# Minibinder mutations against a Leptospira putative flavin reductase-like protein

The target was a putative flavin reductase-like protein from Leptospira.

Target sequence: MPASIDQFKTSLSLWASGVSVITYGSSHQKGGVTVSSFSSVSLEPPLVLFCLAKHSKAKEAIESAGNFAVNILSSEQKQISADFASGSLDKAVVLEGLNPGKLSTGAPILNGCLASLDCLVHQILDAGDHWIFLGQVEAVVTKEGSPLLYFNRNYRELV

Starting binder: SNVEEFKKELLQKIYALFYEIASEEEPRIEPFPSLTKKELKLHKQLDKFGDQLVELRLRIENEDLSIEELEEIKEKIKEIRKSFKKVAAKQ

Folding the sequences together gives this model.
Amino acid sequence: MPASIDQFKTSLSLWASGVSVITYGSSHQKGGVTVSSFSSVSLEPPLVLFCLAKHSKAKEAIESAGNFAVNILSSEQKQISADFASGSLDKAVVLEGLNPGKLSTGAPILNGCLASLDCLVHQILDAGDHWIFLGQVEAVVTKEGSPLLYFNRNYRELV
Amino acid sequence: SNVEEFKKELLQKIYALFYEIASEEEPRIEPFPSLTKKELKLHKQLDKFGDQLVELRLRIENEDLSIEELEEIKEKIKEIRKSFKKVAAKQ
Repeated sequence: MPASIDQFKTSLSLWASGVSVITYGSSHQKGGVTVSSFSSVSLEPPLVLFCLAKHSKAKEAIESAGNFAVNILSSEQKQISADFASGSLDKAVVLEGLNPGKLSTGAPILNGCLASLDCLVHQILDAGDHWIFLGQVEAVVTKEGSPLLYFNRNYRELV
Repeated sequence: SNVEEFKKELLQKIYALFYEIASEEEPRIEPFPSLTKKELKLHKQLDKFGDQLVELRLRIENEDLSIEELEEIKEKIKEIRKSFKKVAAKQ
């Protein structure tokens, strides 16, 4: 018997995770989206994934650009997470205000993250009401620090 | 110029209003935001205000606007803020 949607969401909220911002695009279609759905996938080739709602405007921008970055946030970046989790903020303006860098693919890279994974779009899979984006990792940067965590619908920190 | 100064002033007002609106939001972390039905209704309204402000920013940045047109945008920003304040007051 399938669980109710509320039971399903409650179960998922109990899976503690890091917090990532997917940054993408250039010129007027650039932006970012905060996700908890990041996962490693493969070493050879080096693949990662994230999931994106089908109603998201980010899908077309990422697909058209052919690249994106996964930015794994530090505990000092809670406001960045909140900004890219907003439905109302102008993500192009938010992204420009952070003066993002670039690595190999040209995807915008957030400064100061624990890790940024610079990806080419490898595949986009239809998965119900979401897309699964597979990215082939072309370059990485890392920084020492403490993670931003998400658990039971709240931001958390390591202690 | 007066036009360029006016554009800068309006963009600053738009940016400030974005953050006023965002202060009423709970984070929507993909893939499954954990929002109540009331919060979902609120957030749909807030998203519409955000979309209106994005449209105004793009007009200011990309169009050759007269002073009269910029005054019209100024009034639209005020109307959006007034509508937002009504929505926020119901919380």

All structures and binding outcomes here were predicted by computation, not measured.

## P27V/R57L

According to the prediction, P27V/R57L made the binder far worse at holding the target. Originally, binder P27 lay against target Y155, while binder R57 touched target V93 and formed a salt bridge with target D90. The variant could not be placed reliably. Losing the charge pair was a plausible cause, although neither mutation was tried alone. The starting binder remained the working design.

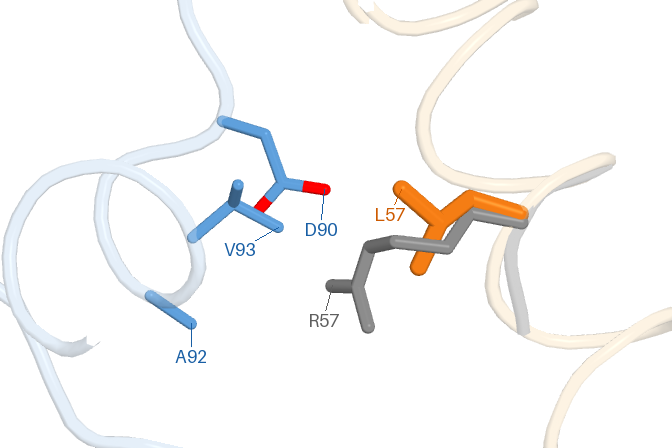
R57L overlaid on the earlier pose, with the old side chain gray, the new one orange and target D90, A92 and V93 blue. These views use one predicted model apiece and draw its polar contacts as dashes; some don't hold up in repeat predictions, and the text doesn't count them.

## F32M

F32M was predicted to be binding-neutral and was not kept. The binder's loop phenylalanine had rested against target F8, L12 and H130, whereas methionine only grazed target K9. The contacts did not explain why losing that packing cost so little.

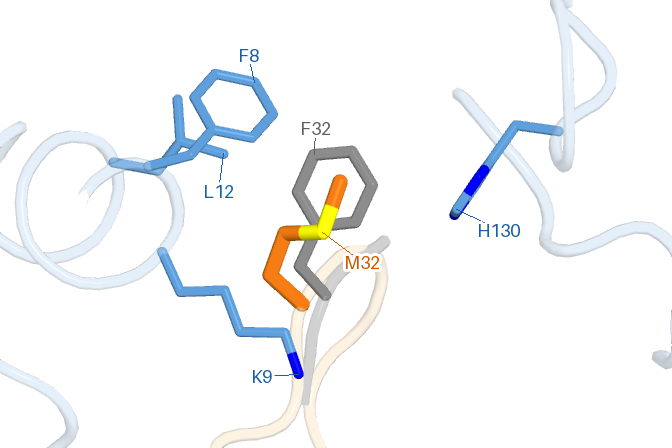
F32M with target F8, K9, L12 and H130.

## D47N

Computationally, the binder carrying D47N bound better than the working design, and replaced it. Both side chains, on binder helix 2, met target G87, so a neutral amide may have suited that loop better than a charge. The binder's loop contacts also shifted: P27 gained target A85, and I29 gained target V19 and a backbone hydrogen bond to target S36. Binder E25, R28 and P31 lost hydrogen bonds involving backbone atoms.

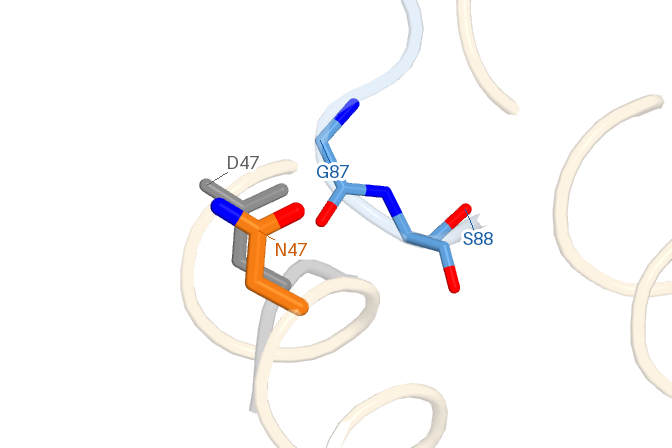
D47N with target G87 and S88.

## Y15F

With Y15F introduced, binding was expected to weaken, and the mutation was dropped. Either ring on binder helix 1 leaned on target V93, and binder I29 gained packing with target S36. These contacts left the apparent value of the hydroxyl unexplained.

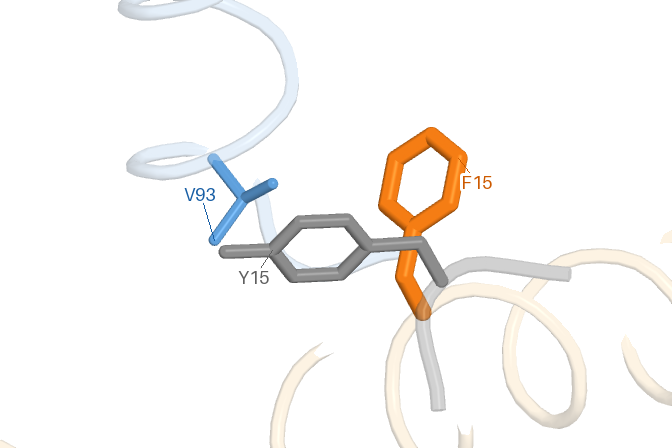
Y15F with target V93.

## A22P

The predicted effect of A22P was much weaker binding. Binder A22, in helix 1, had sat against target L89, and the variant had no dependable bound position. Proline lacks the backbone NH used in helical hydrogen bonding and may have distorted the helix. Alanine stayed.

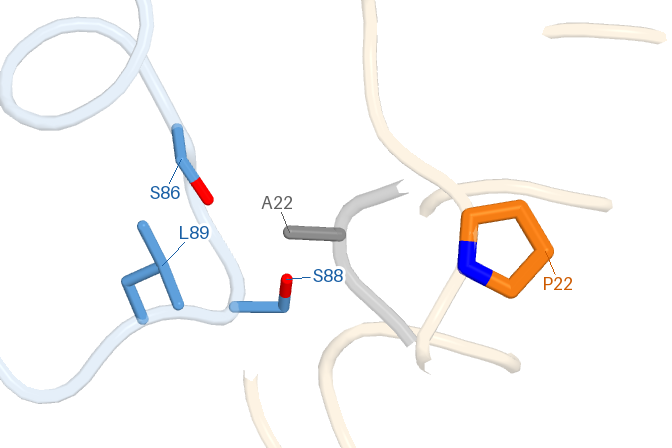
A22P overlaid on the earlier pose, with target S86, S88 and L89.

## Y15M/I29L

The computed binding outlook for Y15M/I29L was negative, and neither was kept. Binder M15 still reached target V93. In the binder loop, L29 retained isoleucine's contacts with target V19, T34, S36, Y150 and Y155 and added a backbone hydrogen bond to Y150, but neighboring E30 stopped packing against that tyrosine. Either the lost ring at position 15 or the altered loop fit could have been responsible.

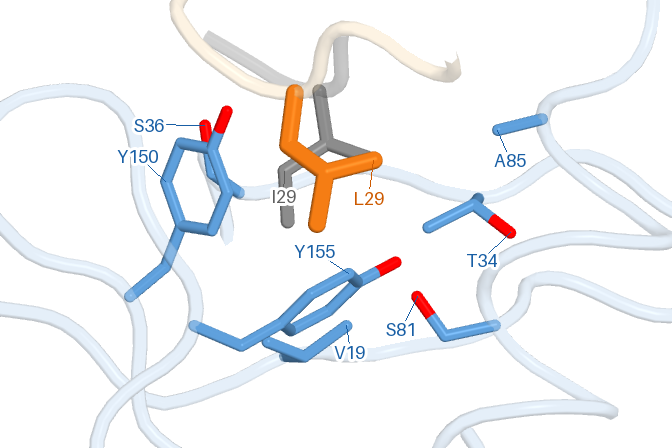
I29L with target V19, T34, S36, Y150 and Y155.

## F18E

According to the prediction, F18E left the binder far less able to hold the target. Binder F18, on helix 1, had covered target S88, L89 and D90, and no convincing complex emerged with glutamate. Giving up the ring's packing while placing an acid near D90 was probably unfavorable. The design was set aside.

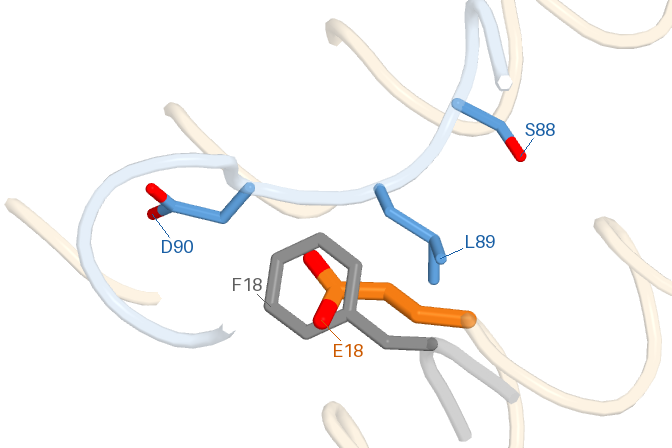
F18E with target S88, L89 and D90.

## E25L/I29L

E25L/I29L was a large predicted loss for binding and was discarded. E25 in the binder loop had hydrogen-bonded to target S86, S88 and the G87 backbone. Leucine's side chain could not do this and found no lasting partner. Binder L29 behaved as it had in Y15M/I29L, and binder P31 gained target L12, but binder E30 lost its hydrogen bond and packing with target Y150. The missing polar contacts of E25 were the likelier cause, though E25L was not isolated.

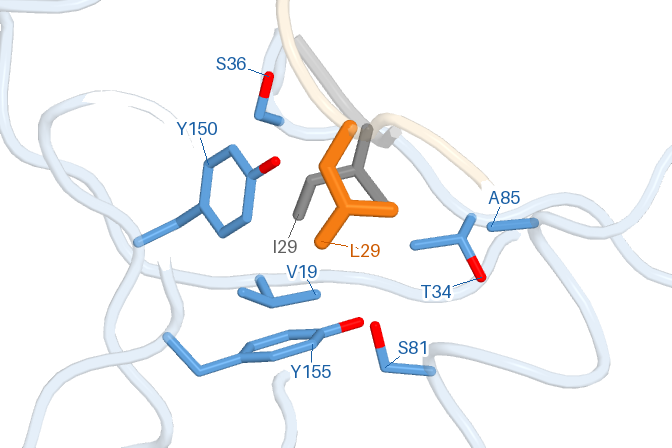
I29L among target V19, T34, S36, Y150 and Y155.

## I21L/A22G

Computationally, the binder carrying I21L/A22G compared very unfavorably with the working design, which was retained. On binder helix 1, I21 had only brushed target S88, while A22 contacted target L89. The variant's placement was uncertain. Glycine may have removed useful packing and loosened the helix, but a contribution from I21L could not be excluded.

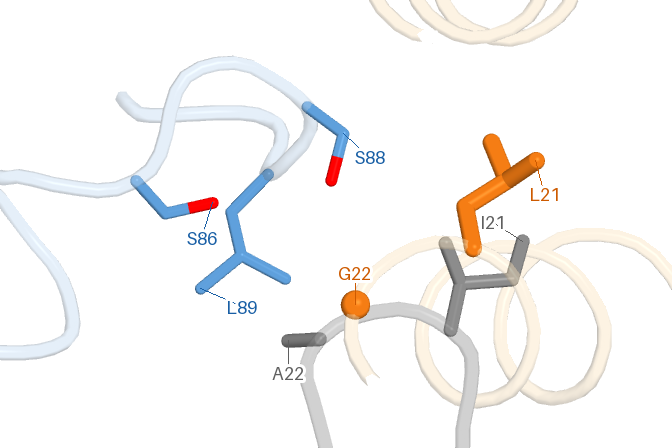
I21L/A22G with target S86, S88 and L89.

## P27I

With P27I introduced, modelled binding improved, and the mutation joined D47N in the working design. At this binder loop position, isoleucine kept proline's contacts with target A85 and S86 and also reached target A82. The extra nonpolar packing probably helped. Since valine resembles isoleucine, this also pointed toward R57L as the problem in P27V/R57L.

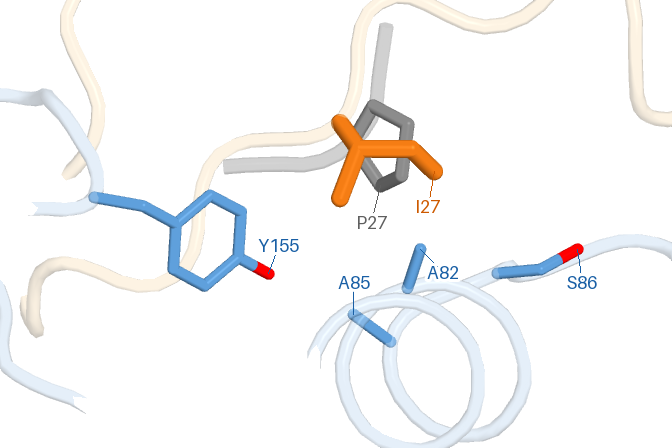
P27I with target A82, A85, S86 and Y155.

## F18L/F32M

The expected effect of F18L/F32M was far weaker binding, and the pair was dropped. Binder F18 had lain across target S88, L89 and D90, and binder F32 against target F8, K9, L12 and H130. No trustworthy arrangement was found for the variant. F32M alone had been neutral in an earlier background, which implicated F18L or the loss of both rings together.

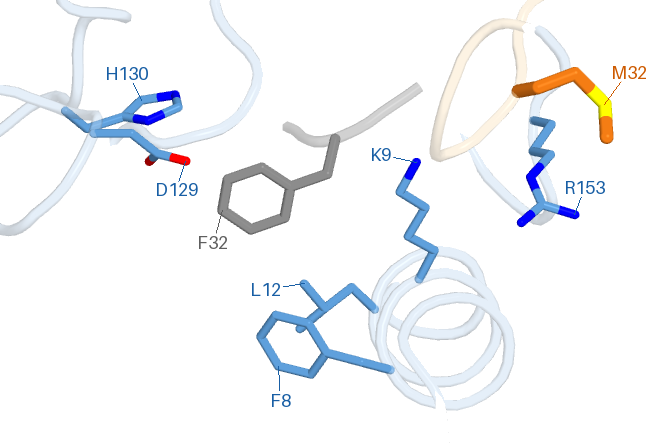
F32M overlaid on the earlier pose, with target F8, K9, L12 and H130.

## I29V

The predicted binding outlook for I29V was neutral, so isoleucine stayed. Valine in the binder loop still reached target V19, T34, Y150 and Y155, suggesting that a smaller branched side chain sufficed. It added a backbone hydrogen bond to target Y150, perhaps offset by binder R28 coming close to the likewise positive target R153.

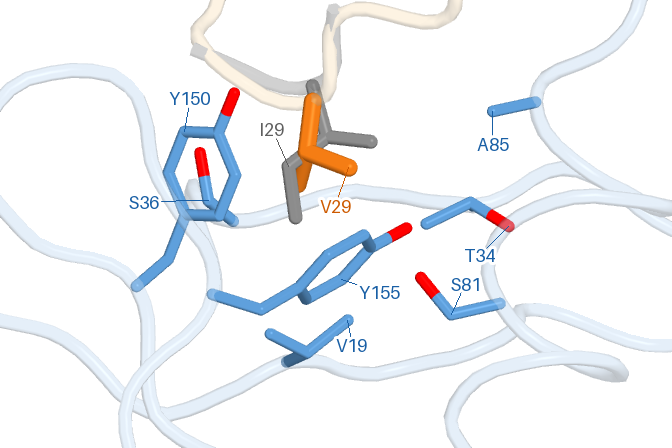
I29V with target V19, T34, S36, Y150 and Y155.

## E30S

According to the prediction, E30S loosened the binder's hold, and it was not adopted. In the working design, binder loop residue E30 lay against target Y150 and R153, with a hydrogen bond to the former and a salt bridge to the latter. Serine only skimmed target S36 and Y150, and binder I29 lost target Y155. Glutamate's reach and charge both appeared useful.

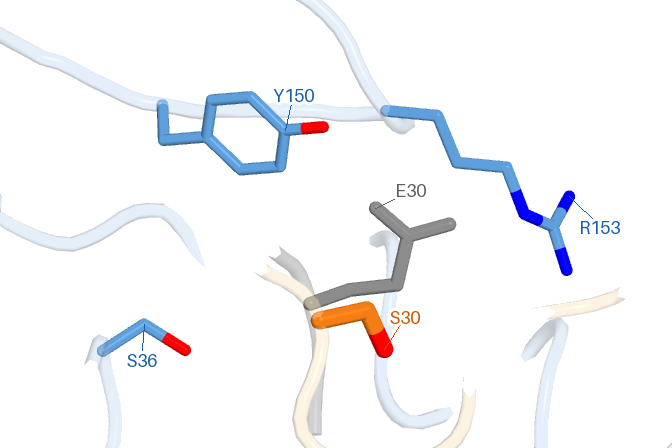
E30S with target S36, Y150 and R153.

## Y15R/F18N

Y15R/F18N was a predicted gain for binding, and both mutations entered the working design. On binder helix 1, R15 preserved tyrosine's contact with target V93. Binder N18 still touched target L89 but replaced the ring's packing against target S88 and D90 with hydrogen bonds to their backbone. A neutral amide can both donate and accept such bonds, so it may have compensated for the ring where glutamate and leucine could not. Neither mutation was tested alone, leaving the credit unresolved.

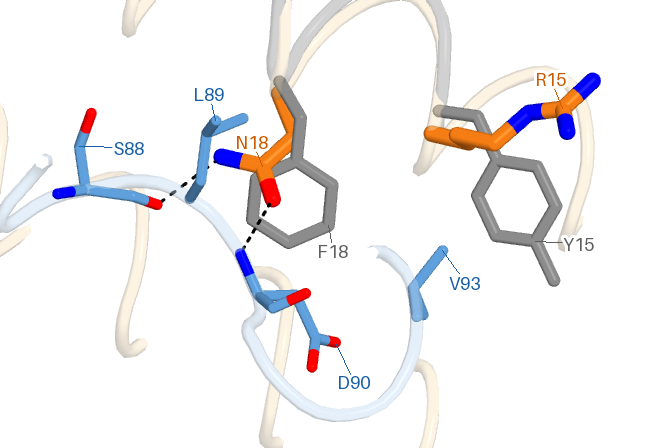
Y15R/F18N with target S88, L89, D90 and V93.

## V54F

Computationally, the binder carrying V54F bound comparably to the working design, and valine was retained. Both residues on binder helix 2 contacted only target D90, an acid that probably offered a larger nonpolar group little. Binder E25 gained a hydrogen bond to the target S88 backbone, while binder I27 lost target S86.

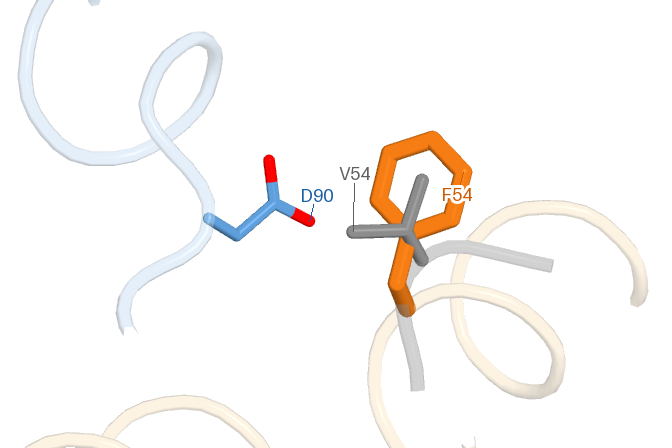
V54F with target D90.

## A22Y

With A22Y introduced, binding was expected to stay about the same, and the mutation was not kept. Tyrosine on binder helix 1 maintained alanine's contact with target L89, added packing with target D83 and S86, and hydrogen-bonded to D83 and the target backbone at A82 and D83. Binder E25 gained a hydrogen bond to the target S88 backbone. However, binder N47 lost its bond there and binder I29 lost its bond to target S36, possibly cancelling the gains.

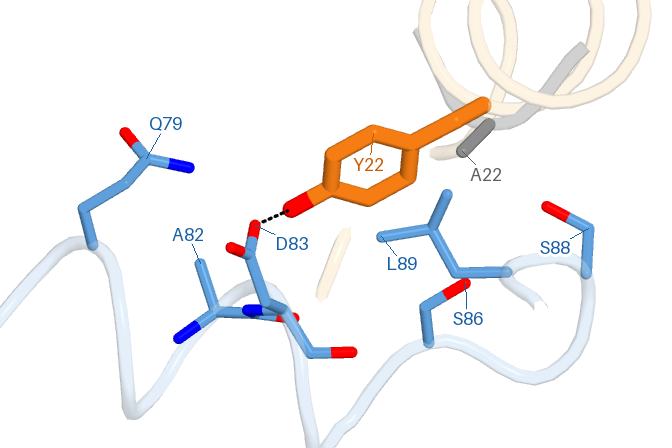
A22Y with target A82, D83, S86, S88 and L89.

## Y15R/F18N/P27I/D47N

The best design overall carried Y15R/F18N/P27I/D47N. It was predicted to bind far better than the starting binder, with a confidently modelled interface.

Final binder: SNVEEFKKELLQKIRALNYEIASEEEIRIEPFPSLTKKELKLHKQLNKFGDQLVELRLRIENEDLSIEELEEIKEKIKEIRKSFKKVAAKQ

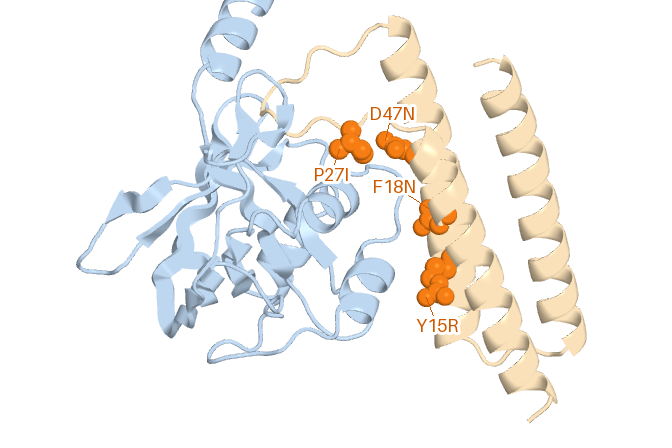
The final complex, with the target pale blue, the binder pale orange and the Y15R/F18N/P27I/D47N side chains as orange spheres.

## What the predictions favored

Along target S86 to D90, the predictions favored polar binder partners: E25 for the serines, neutral amides at 18 and 47 for the backbone, and R57 for the charge on D90. Binder N18 was favored in combination with R15, which lay against target V93.

In the binder loop, they favored isoleucine at 27 against target A82 and A85, isoleucine or valine at 29 among target V19, T34, Y150 and Y155, and glutamate at 30 beside target Y150 and R153. Methionine alone was tolerated at binder position 32, and larger rings at 22 and 54 brought no predicted benefit.

The predictions disfavored phenylalanine at binder position 15, glutamate at 18, proline at 22 and serine at 30. Glycine at 22, methionine at 15 and leucine at 18, 25, 29 or 57 also looked worth avoiding, although each was seen only alongside another mutation.